Mutations in a nanobody designed against a RelE/ParE family toxin

The target was a type II toxin-antitoxin system RelE/ParE family toxin from Candidatus Amesbacteria.

Target sequence: MWQTDFYTSTSGKSPVIEFIRDLQKIEKAKITNCIDLLTNHGPNLHEPHSKKLSGYKNLFELRTSGNSPIRLIYYQVGQKYIILHGFIKKTNKTPRKEIQTALNRIS

Starting nanobody (VHH), numbered sequentially along the chain: QVQLQESGGGLVQAGGSLRLSCAASGTTFALRDMGWYRQAPGKEREFVAAIDDRDTTYYADSVKGRFTISRDNAKNTVYLQMNSLKPEDTAVYYCAVLPALSYGPSSVLYWGQGTQVTVSS

A model of the two together, with the target as the first chain:
């Protein structure tokens, strides 16, 4: 059994939850379903839904397709996933700034 | 595996009140639209109330002013406060996870097991 949580700042806010809430309904439904797949399948979740980020230990990216594809960067600790950062895909490679934002949220 | 567990049903006299609860697991509750449906014996399952992820509420005409849906995202729980109950409210009540675009019963993503509400004369 896997558990999936969201990064929460010291003030109790989750920027990822707010990012997802602001998405168009179709894109929000797609990414919410991917989060549920992660929880249910854990390490058995592979491309096209999930991709390991090269050069980083235990850092991964959830992925949707379509007109405004969504990316969520998450990491694994034990039997648990923490979703750190979300963005709309604009390039084939994940921009370093998005990875850095996620890395700054690992505690 | 999304799981929805209803509680709070029972027998009550007409004019009385009940509060239903539904605890959700296996899904990101704060991001889901939630609803309540009911099914009386020999009838189709019908919409009762819904609450979206921003706490906007929607009600069937037959329950407006008597029922209140609410949610507590910290507890992954949706509630239905049922006041001024009538014998016509007798049904099995189901908690549901709703799609982002539709609240019709054929569009429900996940159903709970149901809880019986019986309103006596």
């Amino acid at each position: 059994m896997w558990q999936t949580d969201f990064y929460t700042s010291t003030s109790g806010k989750s920027p990822v939850i707010e990012f997802i809430r602001d998405l168009q309904k179709i894109e929000k439904a797609k990414i919410t379903n991917c989060i549920d797949l992660l929880t249910n399948h854990g390490p058995n979740l592979h491309e096209p839904h999930s991709k390991k980020l090269s050069g980083y230990k235990n850092l991964f990216e959830l992925r949707t397709s379509g007109n405004s594809p969504i990316r969520l960067i998450y990491y694994q600790v034990g039997q648990k996933y923490i979703i750190l950062h979300g963005f709309i895909k604009k390039t084939n490679k994940t921009p370093r700034k998005e990875i850095q934002t996620a890395l700054n949220r690992i505690s | 595996q999304v799981q929805l567990q209803e509680s709070g049903g029972g027998l009550v006299q007409a004019g009385g009140s009940l509060r239903l609860s539904c605890a959700a697991s296996g899904t990101t509750f704060a991001l889901r639209d939630m609803g309540w449906y009911r099914q009386a014996p020999g009838k189709e399952r019908e919409f009762v109330a819904a609450i979206d992820d921003r706490d906007t509420t929607y009600y069937a005409d037959s329950v407006k002013g008597r029922f209140t849906i609410s949610r507590d995202n910290a507890k992954n729980t949706v509630y239905l406060q049922m006041n001024s109950l009538k014998p016509e409210d007798t049904a099995v009540y189901y908690c549901a996870v709703l799609p982002a675009l539709s609240y019709g019963p054929s569009s429900v993503l996940y159903w709970g097991q149901g809880t019986q509400v019986t309103v006596s004369s």

None of these binders was made or assayed; all structures and effects on binding are computed predictions.

1. Mutation of Thr27 to Arg in CDR1 was predicted to be neutral. The threonine had hydrogen-bonded to target Asp36. The arginine instead formed a salt bridge with target Asp5 and a hydrogen bond with Thr8, and lay against Phe6 and Ile17. Elsewhere in the binder, Tyr110 gained a hydrogen bond to target Asp36, while Arg32 lost its contacts with target Thr32 and Asn33. Gains and losses apparently offset each other, and the starting design remained the incumbent, the design on which the next candidate was built.

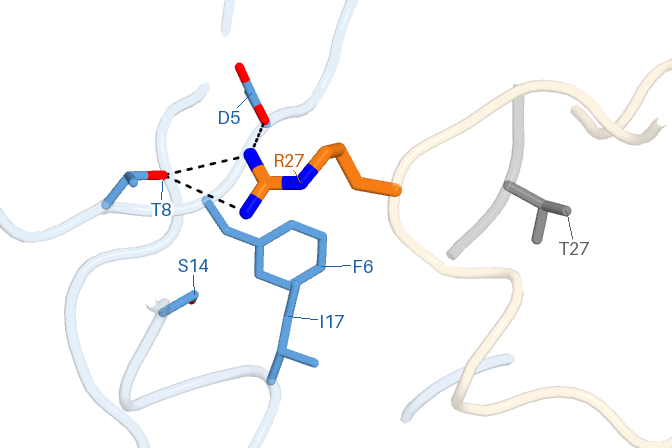
Binder Thr27 (old side chain, gray) to Arg (new, orange), with the old binder laid onto the new pose and target Asp5, Phe6, Thr8, Ser14 and Ile17 in blue. These views use one predicted model apiece and draw its polar contacts as dashes; the description keeps to bonds found in a majority of the models.

2. Met34 to Leu in CDR1, together with Ala100 to Pro in CDR3, was predicted to improve binding. Position 34 had no persistent contact with the target before or after, and Pro100 rested against target Lys25 as the alanine had. The binder gained a hydrogen bond from the Gly26 backbone to target Asn40, and its Leu31 reached target Phe6 and Ile17, although the Thr28 backbone let go of target Asp36. Proline may have stiffened CDR3, or leucine may have reseated CDR1, but their contributions could not be separated. Both mutations were carried forward in the new incumbent.

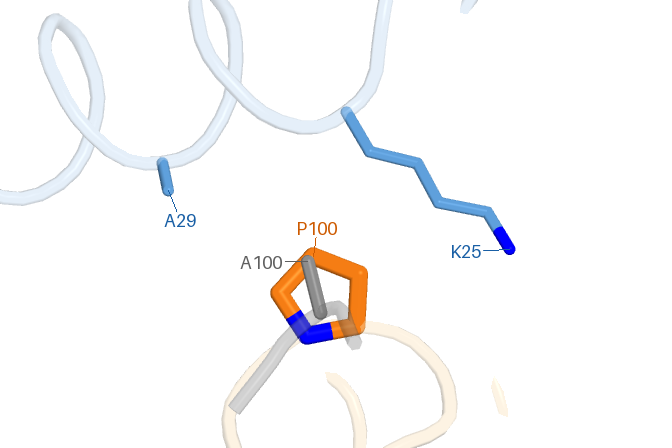
Binder Ala100 to Pro, with target Lys25 and Ala29.

3. Arg32 to Ile in CDR1 was predicted to be strongly deleterious. The arginine had lain along target Thr32, hydrogen-bonded to Asn33 and formed a salt bridge with Asp36, all on one helix. With isoleucine, the complex could not be modelled reliably. A short hydrocarbon side chain offers neither charge nor hydrogen-bond donors, which probably left this polar patch without a partner. Arg32 was retained.

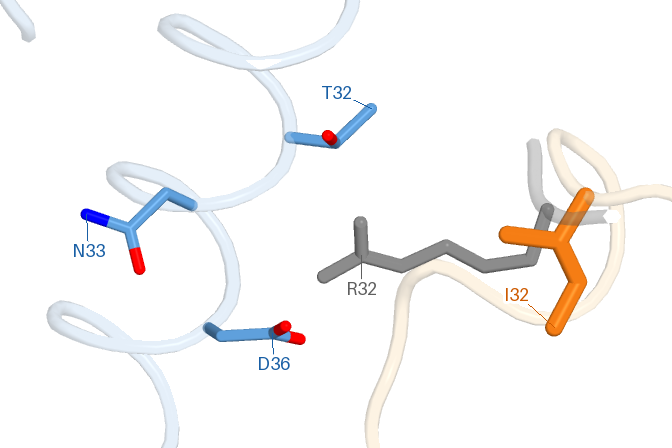
Binder Arg32 to Ile, with target Thr32, Asn33 and Asp36.

4. Arg54 to Ala in CDR2 was predicted to impair binding severely. In the incumbent, Arg54 rested against target Arg21, hydrogen-bonded to its backbone and paired with the carboxylate of target Asp22. Alanine lacks the reach and charge for these interactions, and the candidate had no dependable binding geometry. The arginine thus appeared to anchor CDR2, and it was kept.

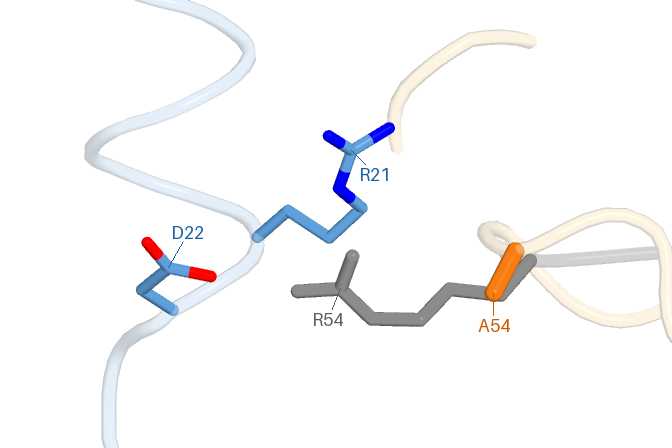
Binder Arg54 to Ala, with target Arg21 and Asp22.

5. Arg32 to Tyr was predicted to be very harmful. As with isoleucine, the placement of the nanobody became uncertain. Tyrosine is large and can donate a hydrogen bond, but its rigid, neutral ring cannot reproduce the salt bridge to target Asp36. Together, the two substitutions suggested that the site needed arginine's charge and flexible reach, and that bulk alone would not do. The incumbent was unchanged.

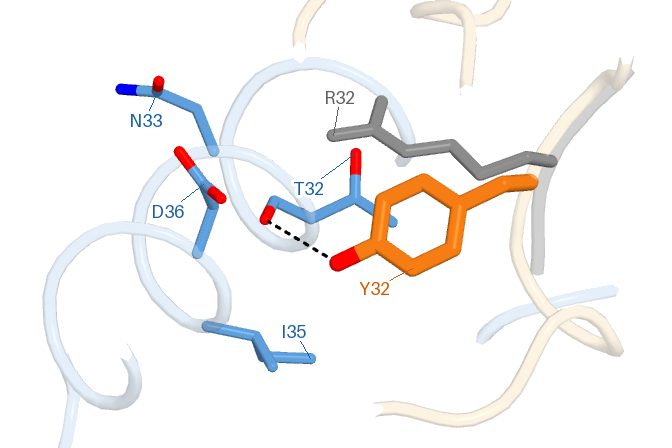
Binder Arg32 to Tyr, with target Thr32, Asn33, Ile35 and Asp36.

6. With Leu101 to Ile and Tyr110 to Phe, both in CDR3, the modelled interface deteriorated. Leu101 had touched target Lys25, and Tyr110 had hydrogen-bonded to target Asp36; neither replacement kept a lasting contact. Binder Leu31 also drew away from target Ile17. Phenylalanine lacks the hydroxyl that suits a carboxylate, a plausible cause, but the altered branching at 101 may also have mattered. Neither mutation was kept.

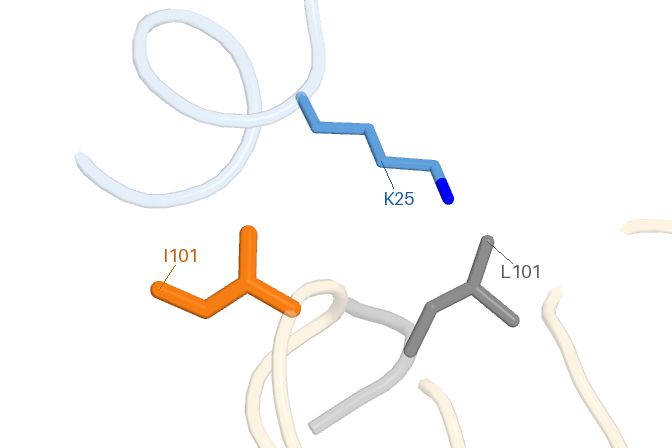
Binder Leu101 to Ile, with target Lys25 and the old binder laid onto the new pose.

7. Gly26 to Ala in CDR1 was predicted to be harmful. The glycine backbone had hydrogen-bonded to target Asn40, whereas alanine made no stable contact. Binder Thr27 moved from target Asp36 to Thr4, and binder Leu31 lost target Phe6 and Ile17. Glycine allows backbone conformations that other residues disfavor, so even a methyl group may have displaced the loop. Gly26 was retained.

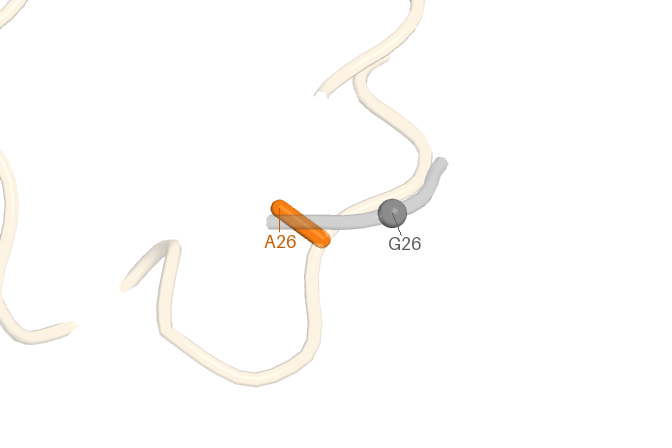
Binder Gly26 to Ala, with the old binder laid onto the new pose and no target residue near enough to be drawn.

8. Arg54 to Glu was predicted to be highly deleterious. No credible bound arrangement emerged to replace the arginine's contacts with target Arg21 and Asp22. Glutamate might in principle pair with Arg21, but it would also bring a negative charge toward Asp22. Since alanine had fared badly too, loss of the arginine's own interactions was the simplest explanation. The incumbent stood.

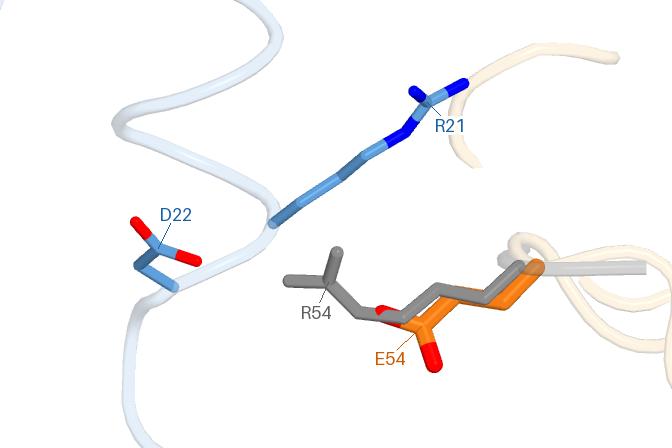
Binder Arg54 to Glu, with target Arg21 and Asp22.

9. Thr27 to Ile was predicted to impair binding. Isoleucine keeps threonine's branching but has no hydroxyl, and the hydrogen bond to target Asp36 dwindled to a glancing contact. Binder Thr28 took up hydrogen bonds to Asp36 and touched target Ile35, but binder Tyr110 lost Asp36 and binder Leu31 lost target Ile17. Unlike arginine at this position, isoleucine made no polar contacts of its own, which may explain the difference. Thr27 stayed.

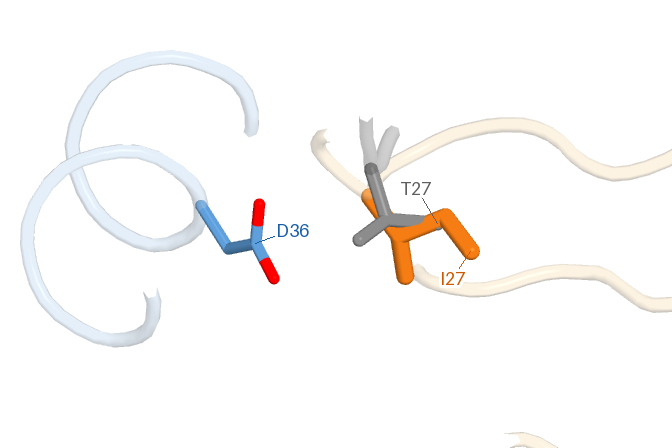
Binder Thr27 to Ile, with target Asp36.

10. Leu31 to Ile in CDR1 was predicted to be strongly beneficial. Leucine had occupied a hydrophobic patch formed by target Phe6, Ile17 and Ile20. Isoleucine kept these contacts and also met target Thr32, while binder Leu101 lost its contact with target Lys25. The two side chains are isomers, so the gain more likely came from shape than from hydrophobicity. Branching nearer the backbone may have fitted the patch better or steadied the loop. This candidate became the incumbent.

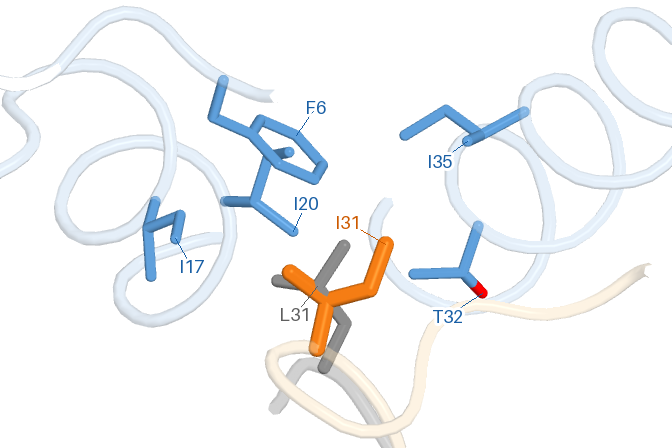
Binder Leu31 to Ile, with target Phe6, Ile17, Ile20, Thr32 and Ile35.

11. Gly26 to Asn, combined with Pro100 to Glu, was predicted to be severely harmful. In the incumbent, the Gly26 backbone bonded to target Asn40, and Pro100 nestled against target Lys25, Lys28 and Ala29. The double mutant could not be placed on the target with confidence. Glutamate might seem suited to the lysines, but it removed a compact, rigid ring, while asparagine added a side chain where alanine had already been unfavorable. Either could have been responsible, and both were discarded.

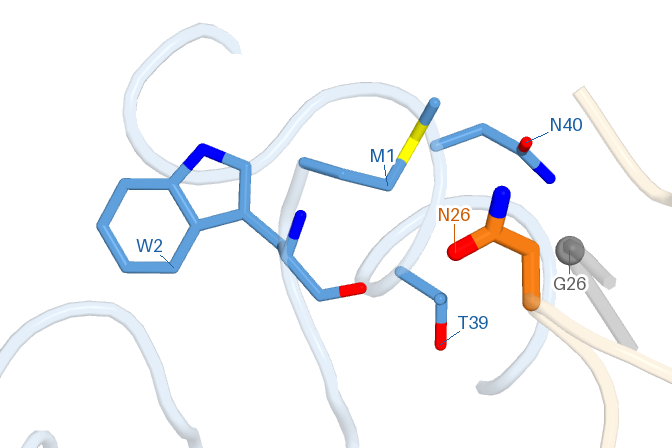
Binder Gly26 to Asn, with target Met1, Trp2, Thr39 and Asn40.

12. On mutation of Asp53 to Glu in CDR2, the modelled interface deteriorated sharply. Both residues formed a salt bridge with target Lys28, lay against target Arg21 and hydrogen-bonded to it through their backbone. The contacts therefore did not explain the result, although the longer, more flexible side chain may have been harder to accommodate. Asp53 was retained.

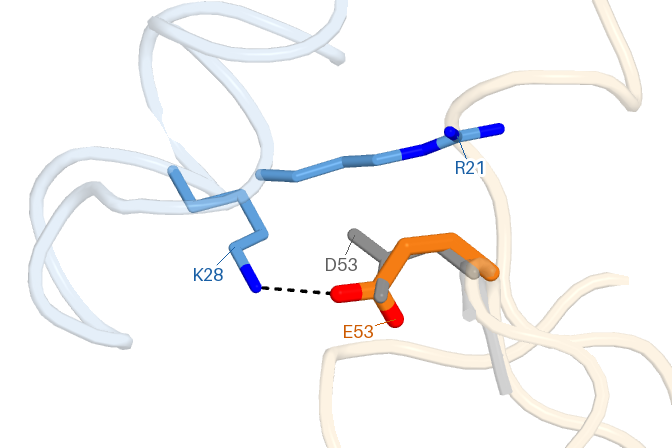
Binder Asp53 to Glu, with target Arg21 and Lys28.

13. Ile31 to Leu, with Leu109 to His in CDR3, was predicted to impair binding greatly. Leu31 touched the same target residues as isoleucine had: Phe6, Ile17, Ile20 and Thr32. His109 gained a hydrogen bond to target Asn33, which leucine had only grazed. The contacts gave no reason for the decline. It agreed with the preference for Ile31 seen in candidate 10, but a cost from histidine could not be excluded. Neither mutation was carried forward.

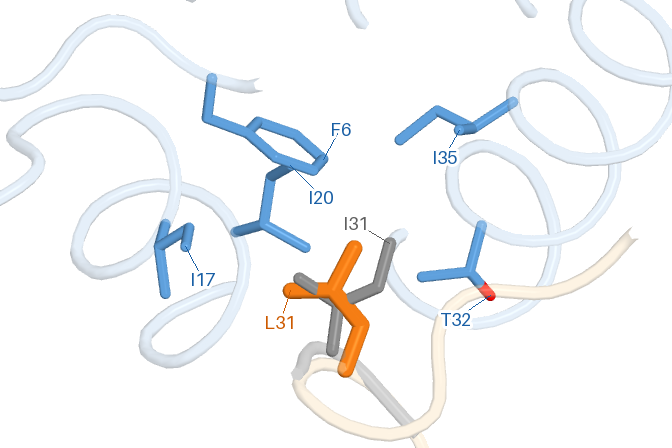
Binder Ile31 to Leu, with target Phe6, Ile17, Ile20, Thr32 and Ile35.

14. Gly26 to Leu was predicted to be markedly deleterious. The backbone hydrogen bond to target Asn40 disappeared, and leucine found no regular partner. As with alanine, binder Thr27 left target Asp36 for the backbone of Thr4. Binder Ile31 lost target Phe6, and binder Arg32 lost a hydrogen bond to target Thr32. Renewed contact between binder Leu101 and target Lys25 did not make up for what looked like a shift of CDR1. The incumbent was kept.

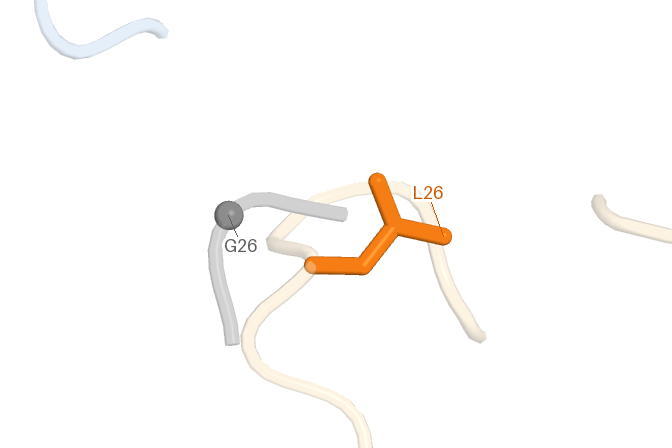
Binder Gly26 to Leu, with the old binder laid onto the new pose and no target residue within drawing distance.

15. Ala30 to Ile in CDR1 was predicted to be helpful. Alanine had contributed only a backbone hydrogen bond to target Arg21. Isoleucine preserved that bond and extended its side chain onto target Phe6 and Ile17, beside binder Ile31. It probably covered more of the hydrophobic patch without disturbing the loop. This candidate became the incumbent.

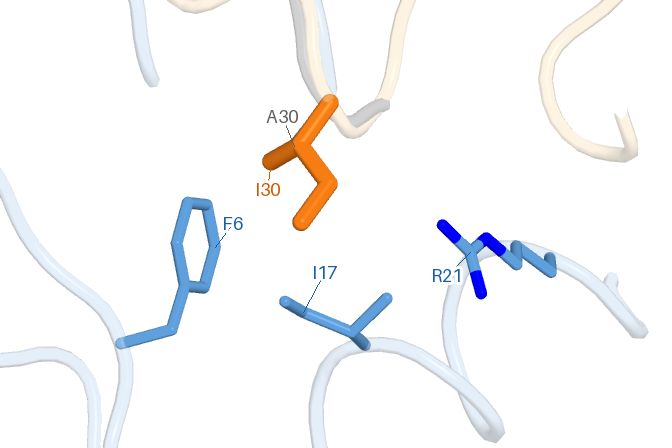
Binder Ala30 to Ile, with target Phe6, Ile17 and Arg21.

16. With Gly26 to Tyr, the modelled interface deteriorated substantially. Tyrosine made no sustained contact, and the backbone bond to target Asn40 was again lost. So were the hydrogen bonds from binder Thr27 to target Asp36 and from binder Ile30 to target Arg21. Binder Thr28 now met target Thr4, and binder Ile31 exchanged its contact with target Thr32 for a backbone bond to Lys28. Small, aliphatic and aromatic replacements had all rearranged the CDR1 contacts, suggesting a need for glycine itself. Gly26 stayed.

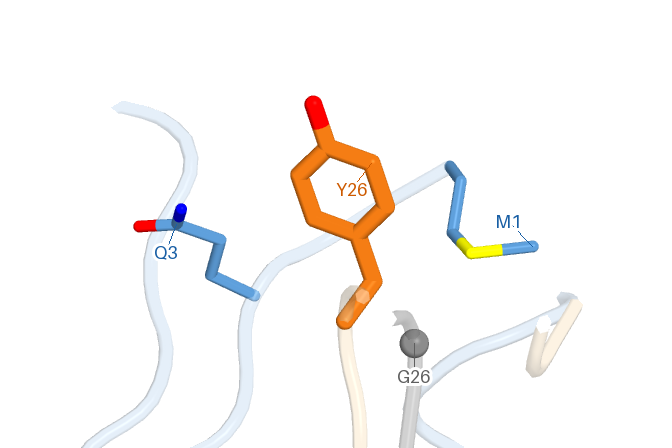
Binder Gly26 to Tyr, with target Met1 and Gln3.

17. Tyr110 to Val was predicted to be very harmful. Tyrosine had both leaned on target Asp36 and hydrogen-bonded to it, whereas the short, nonpolar valine had no consistent contact. The effect spread to CDR1, where Gly26, Thr27 and Ile30 lost their hydrogen bonds to target Asn40, Asp36 and Arg21, respectively, and Thr27 moved toward target Gln3, Thr4 and Asp5. Tyr110 thus seemed to help position the whole interface, in keeping with candidate 6. It was retained.

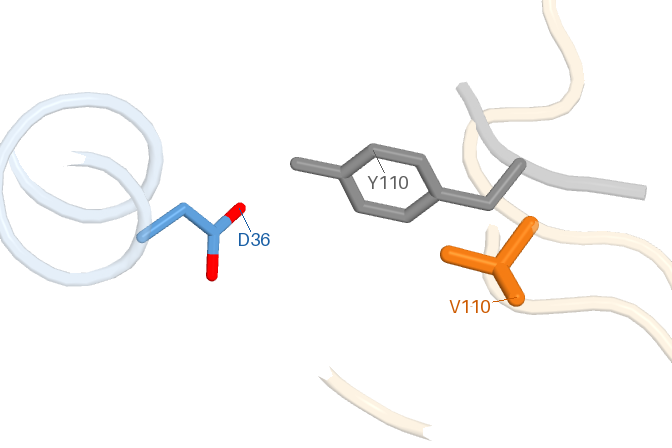
Binder Tyr110 to Val, with target Asp36.

The best design overall was candidate 15, which carried Ala30 to Ile, Leu31 to Ile, Met34 to Leu and Ala100 to Pro. Its interface was modelled with confidence, and it was predicted to bind far better than the starting nanobody.

Final sequence: QVQLQESGGGLVQAGGSLRLSCAASGTTFIIRDLGWYRQAPGKEREFVAAIDDRDTTYYADSVKGRFTISRDNAKNTVYLQMNSLKPEDTAVYYCAVLPPLSYGPSSVLYWGQGTQVTVSS

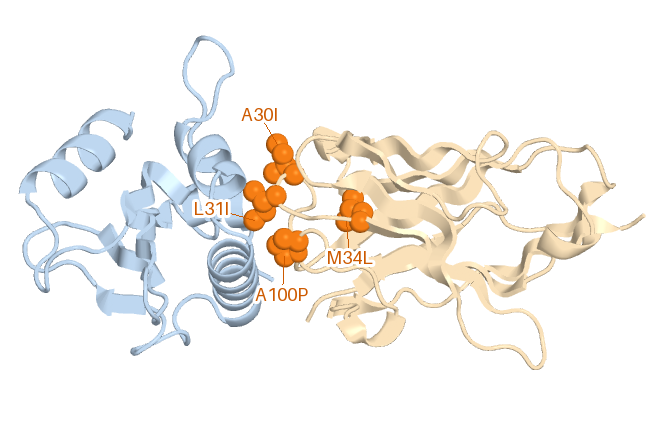
The final complex, with the target in pale blue, the binder in pale orange and the side chains that differ from the start as orange spheres.

The predictions favored a binder that covered the target's hydrophobic patch and met the charges around it. Isoleucine at binder positions 30 and 31 suited target Phe6 and Ile17, with Ile31 also reaching Ile20, Thr32 and Ile35. Target Asp36 was best served by a salt bridge from binder Arg32 and hydrogen bonds from binder Thr27 and Tyr110, although arginine was tolerated at 27. In CDR2, the predictions favored the short acid Asp53 opposite target Lys28, and Arg54 beside target Glu18 and Asp22, despite the nearby like charge of Arg21. Binder Gly26 kept its backbone bonded to target Asn40, and Pro100 fitted against target Lys25, Lys28 and Ala29, though the benefit of Pro100 was never separated from that of Leu34. The changes to avoid, by these predictions, were adding a side chain at 26, replacing Arg32 or Arg54, lengthening Asp53, and putting nonpolar residues in place of the hydroxyl-bearing ones at 27 and 110.